Side-chain replacements in a minibinder against a Terriglobus DUF2203 protein

The target was a DUF2203 domain-containing protein from Terriglobus: MRTFTLPEAHTLLPVLDSLLQRAQAAATVATTRENALRGLSQAIFLSGGLRVDLPEVARIKAEHAAAISEAKDTLEEISSIGVEVHDLAAGLLEFPFQLEDEIVMLCWLQGDKNITQWHKAEAGWDERQPLDDRFTRGDRPQ

The starting design was a minibinder of 63 residues: MSEEEKILEELVERFKEVYEEAIKKGNIEEIMKIFDVILELAKKAGKGEEISIEELVEIFLKR

Predicted complex (target, then binder):
Amino acid sequence: MRTFTLPEAHTLLPVLDSLLQRAQAAATVATTRENALRGLSQAIFLSGGLRVDLPEVARIKAEHAAAISEAKDTLEEISSIGVEVHDLAAGLLEFPFQLEDEIVMLCWLQGDKNITQWHKAEAGWDERQPLDDRFTRGDRPQ
Amino acid sequence: MSEEEKILEELVERFKEVYEEAIKKGNIEEIMKIFDVILELAKKAGKGEEISIEELVEIFLKR
């Protein structure tokens, strides 16, 4: 498992924010197309099933598939950096960090300038705590 | 009405009921599968613009 120093994680935030925005936009397109299919299926049913517009169905499904692929590829880029996406819609990222003899998770909320929270690997997002001096001891050049 | 026509009408009605249930639940996975079947059967039948549910059932029964 790759771990990050605090300065290293901070350096990556602009790239991660850009990737998050791309993944979020693709996910929004996918949801919009799902809703279009729901609306289309309701309209077809209410008409008694007399006419199904095949090019329209095919187009919406193709756009949905493309959006899903874009979101997946973008999430894989984030994962390849070694960062975990806790919640894509809320923009919640976690960075593995070596704290003394254990690995913990640095927690970043999209929109924050800095990483300010962490939680134990076995804990959850709701058990986040503010950073303390332990997280900066190894950052100083020696 | 011939026996075959009665069977076809019954199958069309059953297909509509399954489709209605998927719409009521709003289950996108089931809706996606239904549209996959529609597109596949229409393609095999050479339909490129429109198809009715009745035509779909007729195509399905030939499989």

All structures and outcomes described here were computed from a structural model, and remain plausible predictions that no measurement has checked.

The site comprised two target helices and the loop between them, from Gly48 to Asp53. The helices presented a nonpolar surface, including Leu37, Ile44, Phe45, Leu54 and Val57, bordered by Glu34, Arg38 and Lys61. The binder laid its second helix along this surface and its first against target Phe45, while the stretch leading into its third helix paired with the backbone of the target loop. Each variant was made from the best design so far, called the baseline, and compared with it.

The first variant carried I23K/E50S. Ile23, in the binder's first helix, had rested against target Ser41, Gln42 and Phe45, and Glu50, in the binder loop, had formed a salt bridge with target Arg51. The pair was predicted to strengthen binding and became the baseline. Lys23 kept only the Phe45 contact, while Ser50 hydrogen-bonded to Arg51 through both backbone and side chain. Binder Ile31, Ser52 and Ile53 gained contacts with target Ser41, Gly49 and Ile44, respectively; binder Tyr19 left Ser41, and Glu20 left Phe45. A small polar residue may have let the loops fit more closely, but neither replacement was tested alone.

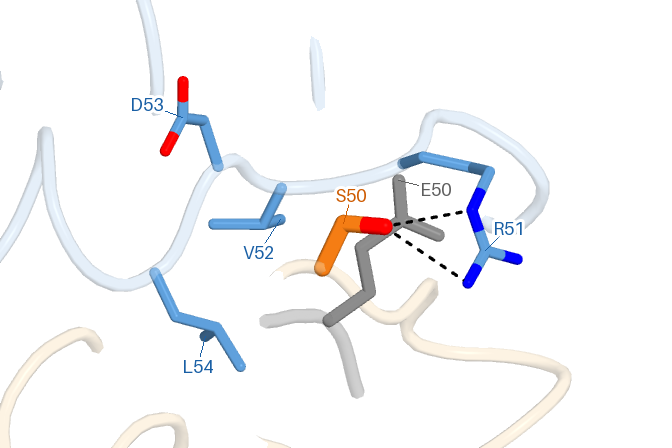
E50S is shown with the old side chain in gray, the new one in orange, and target Arg51, Val52, Asp53 and Leu54 in blue. The close-ups each come from a single predicted structure, whose polar contacts are dashed; a bond that most other predictions lack is treated as absent in the text.

M32F altered a second-helix methionine that touched target Leu37 and His64. Predicted binding weakened sharply, and the model could not place the binder with confidence. A flexible side chain had become a rigid ring, but there were no reliable contacts to show why this mattered.

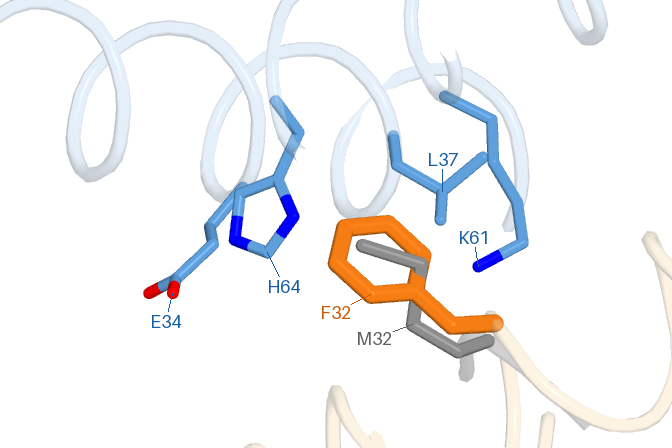
M32F is shown with target Glu34, Leu37, Lys61 and His64.

L39F/S50D changed a second-helix leucine lying against target Leu54, Val57 and Ala58, together with the serine bonded to target Arg51. This variant was predicted to weaken binding greatly, and no dependable complex emerged. The ring may have crowded the leucine's niche, or aspartate may have disturbed the loop pairing despite a charge complementary to arginine.

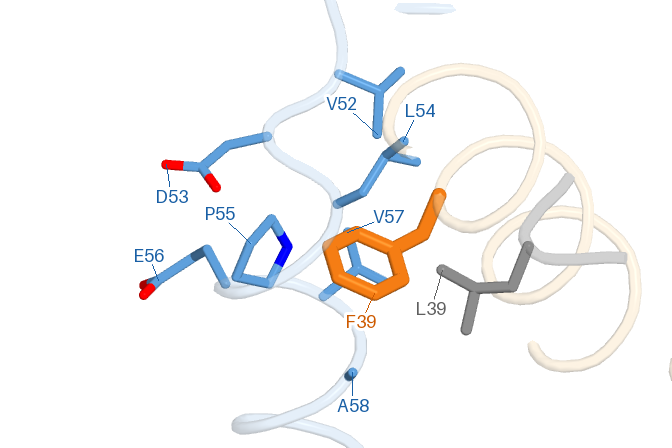
L39F is overlaid on the baseline pose, near target Leu54, Val57 and Ala58.

In S50Y/E55S, both original residues engaged target Arg51, Ser50 by hydrogen bonds and Glu55, in the third helix, by a salt bridge. Computed binding was far weaker, with the binder's position unresolved. Adding bulk beside the arginine while removing its countercharge could account for this, though the two effects were not separated.

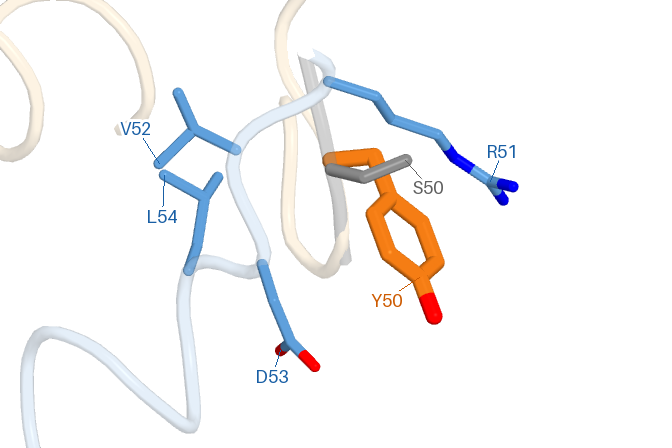
S50Y is shown beside target Arg51, Val52, Asp53 and Leu54.

F35K replaced a ring in the middle of the second helix that contacted target Leu37, Leu40, Ser41, Ile44 and Val57. The replacement was predicted to weaken binding severely and left no credible bound arrangement. Lysine probably could not reproduce the ring's broad packing, and burying its charge among nonpolar groups would be costly.

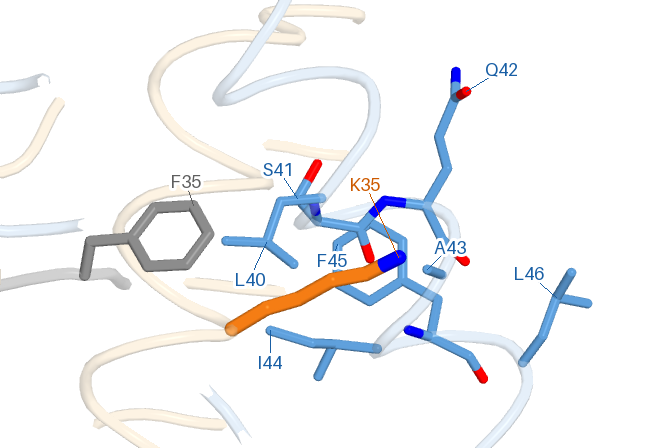
F35K is overlaid on the baseline pose, near target Leu40, Ser41, Ile44 and Phe45.

I28S/E54M involved two separate parts of the interface. Ile28, in the second helix, touched target Glu34; Glu54, in the third, lay against target Gly48 and Gly49 and hydrogen-bonded to the backbone of each. The model predicted much weaker binding. Ser28 still reached Glu34, but Met54 only grazed Gly48. Binder Lys23 and Ile31 lost contact with target Phe45 and Ser41, respectively, although the backbone of binder Met32 gained a bond to target Lys61. Losing the bonds to the glycine turn was a plausible cause, with a contribution from Ser28 not excluded.

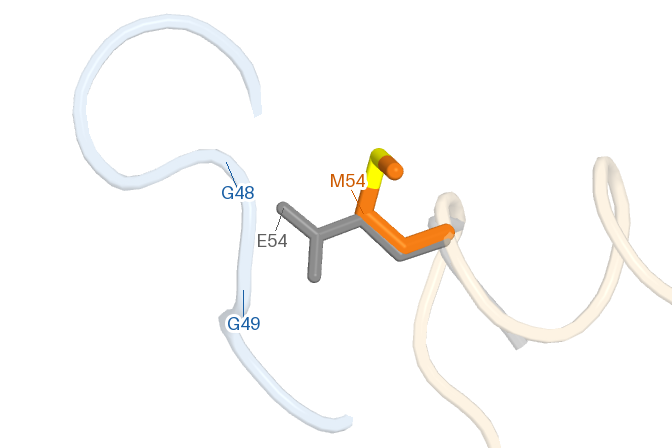
E54M is shown with target Gly48 and Gly49.

I28Y put an aromatic residue in place of the isoleucine next to target Glu34. It was predicted to weaken binding markedly, and the binder could not be reliably positioned. Tyrosine may have been too large for this end of the helix interface.

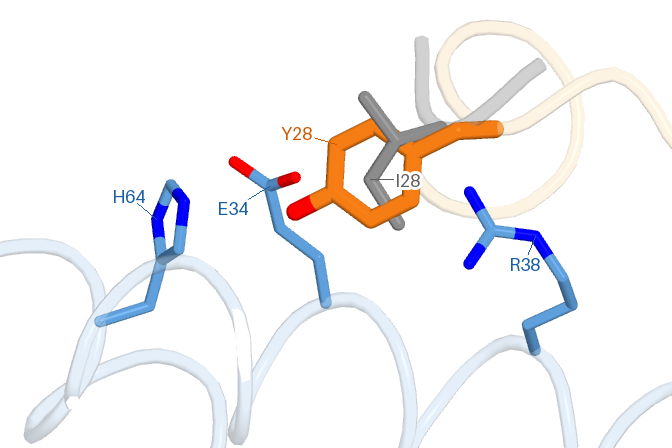
I28Y is shown with target Glu34, Arg38 and His64.

G26S added a side chain in the turn between the binder's first two helices, where glycine only brushed target Arg38. Predicted binding was essentially unchanged, and the baseline was retained. Ser26 was equally marginal; binder Phe15 gained contact with target Ile44 and Phe45 as binder Lys23 lost Phe45. The turn probably lay too far out for a small side chain to matter.

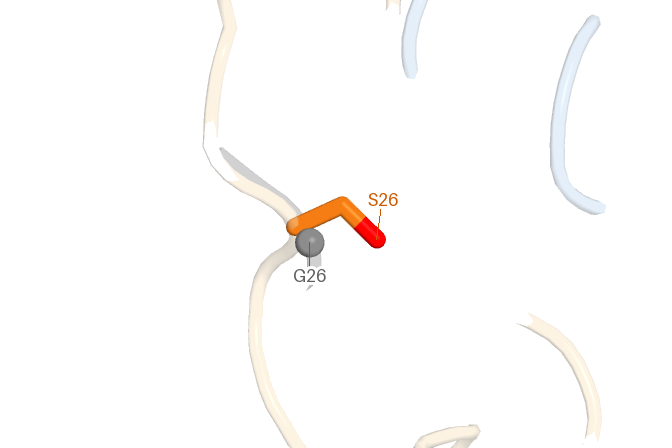
G26S is shown with no target residue close enough to be drawn.

S52L exchanged a binder loop serine that sat against target Gly49. A large weakening of binding was predicted. Leu52 lay against target Arg51 instead, and binder Ile53 gained contact with target Val52 but lost its backbone hydrogen bond to target Gly48. The larger side chain appeared to shift the loop pairing, at a cost that the new packing did not repay.

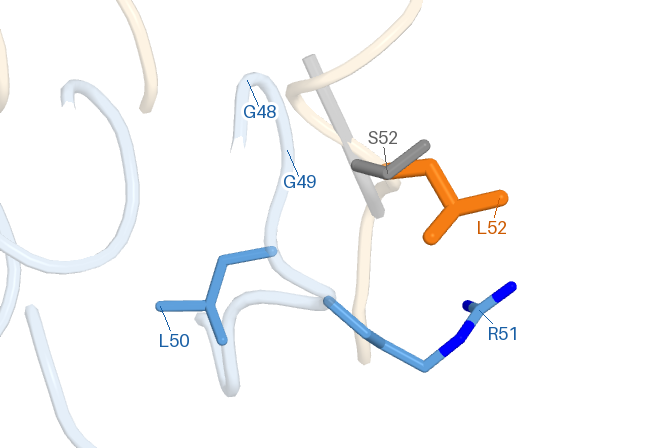
S52L is shown with target Gly48, Gly49, Leu50 and Arg51.

E54D shortened by one methylene the binder glutamate that bonded to target Gly48 and Gly49. This replacement was predicted to strengthen binding and joined I23K/E50S in the baseline. Asp54 kept the hydrogen bonds to both glycines, although it no longer packed against Gly49. No new contact explained the gain; a shorter acid may have made the same bond with less loss of conformational freedom.

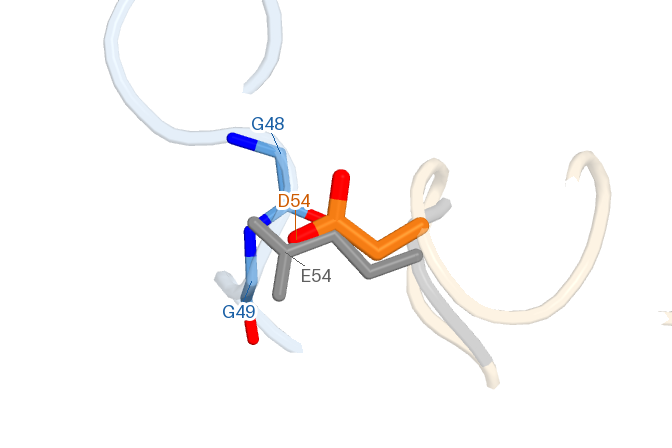
E54D is shown with target Gly48 and Gly49.

I31D introduced an acid into the second helix, where isoleucine had nestled against target Leu37, Arg38 and Ser41. Modelled binding became far weaker. Asp31 formed a salt bridge with Arg38 and a hydrogen bond with Ser41, but the nonpolar packing was gone. The new polar bonds probably could not pay for both that loss and the removal of water from the carboxylate.

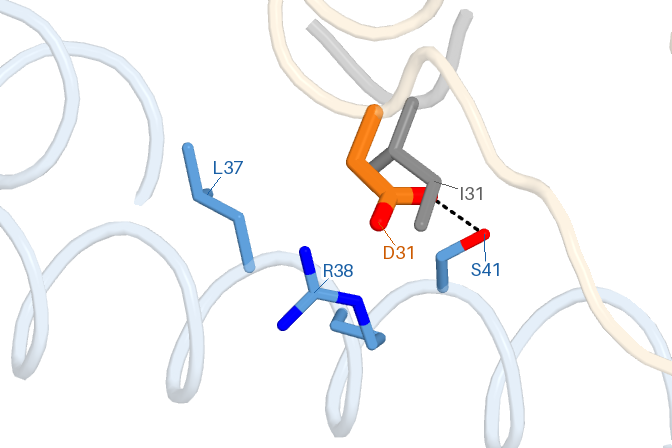
I31D is shown with target Leu37, Arg38 and Ser41.

I53V/E55K altered the third helix. Ile53 touched target Ile44 and shared a backbone hydrogen bond with target Gly48, while Glu55 paired with target Arg51. Together the replacements were predicted to weaken binding greatly, and the model settled on no trustworthy complex. Repulsion between lysine and arginine, reduced packing by valine, or both may have been responsible.

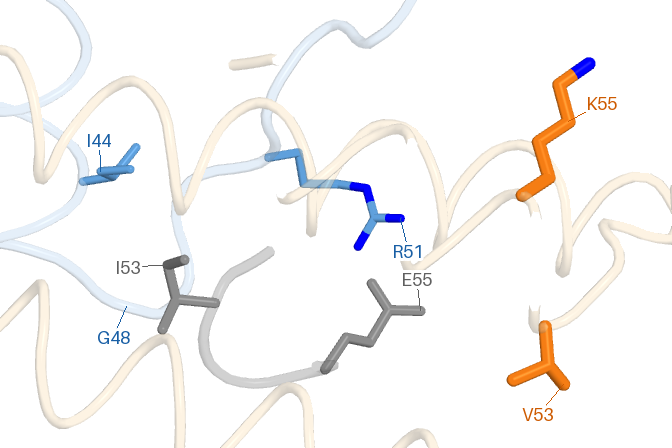
I53V/E55K is overlaid on the baseline pose, with target Ile44, Gly48 and Arg51.

A22V enlarged a first-helix alanine in contact with target Phe45. It was predicted to weaken binding. Val22 made no consistent contact with the target, although the backbone of binder Gly26 gained a bond to target Arg38. The branched side chain may have been unable to sit as close to the ring as a methyl group did.

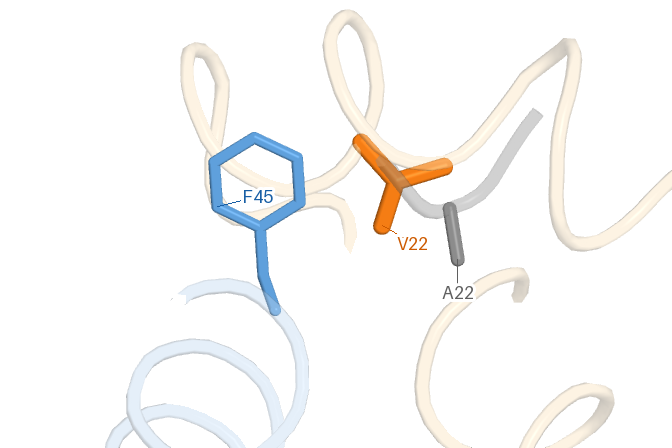
A22V is shown with target Phe45.

M32F/S52T combined replacements of the methionine touching target Leu37 and His64 and the serine touching target Gly49. The prediction was weaker binding. Phe32 retained both contacts and added target Glu34, so the ring could be accommodated in this setting. Thr52 spread across target Gly49, Leu50 and Arg51, while binder Ser50 lost its backbone hydrogen bond to Arg51, a possible source of the penalty.

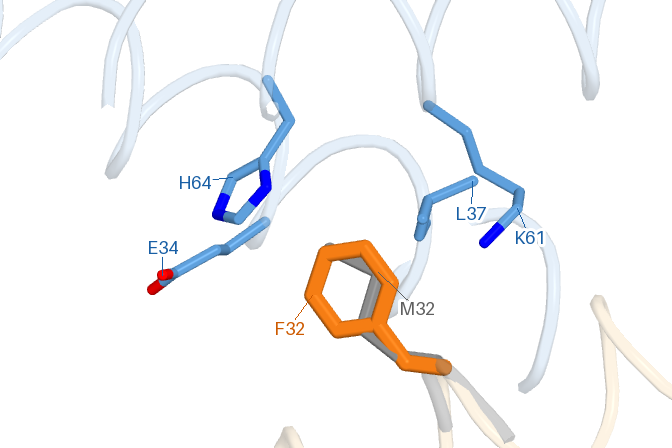
M32F is shown among target Glu34, Leu37, Lys61 and His64.

S52T was then made alone, adding a methyl group to the serine beside target Gly49. It was predicted to weaken binding greatly. Thr52 made the same broader contacts, and binder Ser50 again lost its backbone bond, which tied that loss to the threonine. As with leucine, extra bulk seemed to disturb a neighbor's backbone bonding. The contacts did not explain why Phe32, so unfavorable alone on the earlier baseline, had softened this penalty.

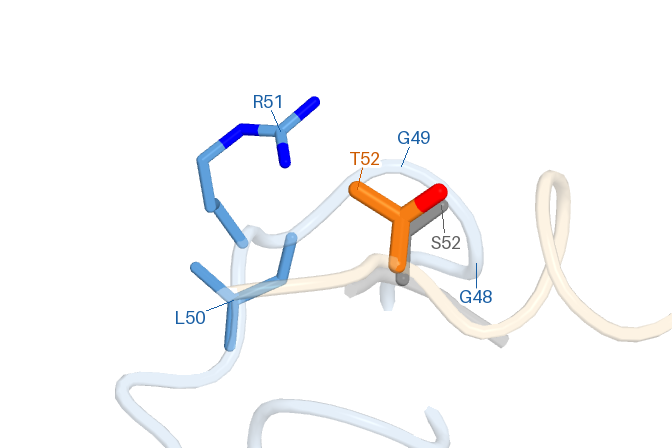
S52T is shown with target Gly48, Gly49, Leu50 and Arg51.

L39W/I53N replaced two aliphatic binder residues: Leu39, now touching target Leu54, Val57, Ala58 and Lys61, and Ile53, against target Ile44 and Gly48. Binding was expected to be far weaker, and the geometry of the complex was left uncertain. Tryptophan may have been too bulky and asparagine too polar, but neither position was ever varied alone.

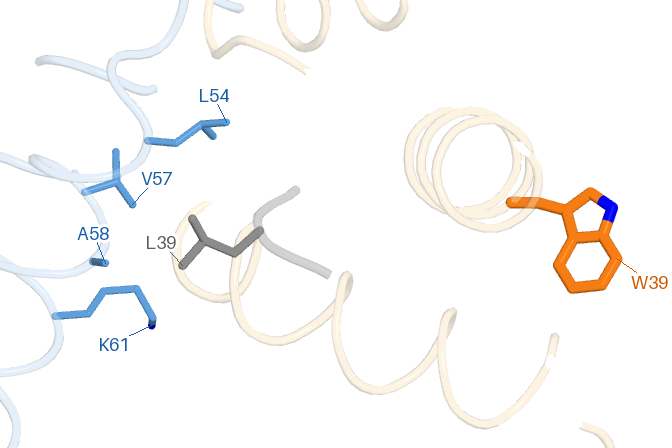
L39W is overlaid on the baseline pose, with target Leu54, Val57, Ala58 and Lys61.

The best design carried I23K/E50S/E54D and was predicted to bind far more strongly than the starting design: MSEEEKILEELVERFKEVYEEAKKKGNIEEIMKIFDVILELAKKAGKGESISIDELVEIFLKR

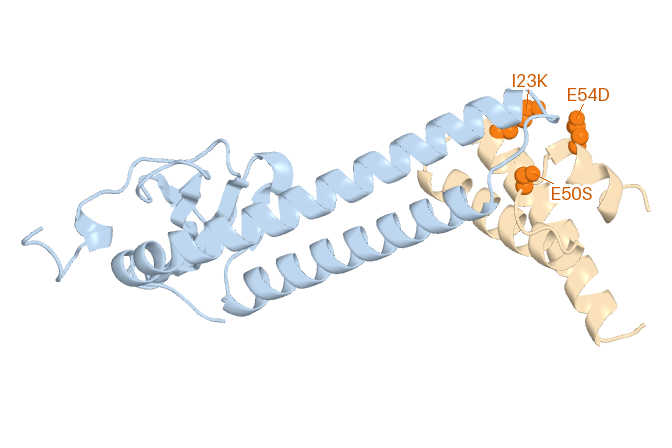
The final complex is shown with the target in pale blue, the binder in pale orange, and the I23K/E50S/E54D side chains as orange spheres.

Against the target's helices, the predictions favored a nonpolar binder face of closely matched size. Binder Phe35 and Ile31 gave the clearest evidence, since a charge at either was heavily penalized, even when it formed a salt bridge. Ala22, Ile28 and Met32 were preferred to the larger residues tried, as was Leu39, though only in paired replacements. The salt bridge from binder Asp36 to target Lys61 persisted but was not tested.

Along the target's loop, the predictions favored preserving the backbone hydrogen bonds from binder Glu49, Ser50, Ile51, Ile53 and Asp54. Single replacements supported a small serine at binder position 52 and a short acid at 54. Paired replacements gave less direct support to Lys23 beside target Phe45, Ile53 against target Ile44, and Ser50 and Glu55 around target Arg51. The changes to avoid were charge within the nonpolar face, extra bulk at its close contacts, and loop side chains that gained packing at the expense of a backbone hydrogen bond.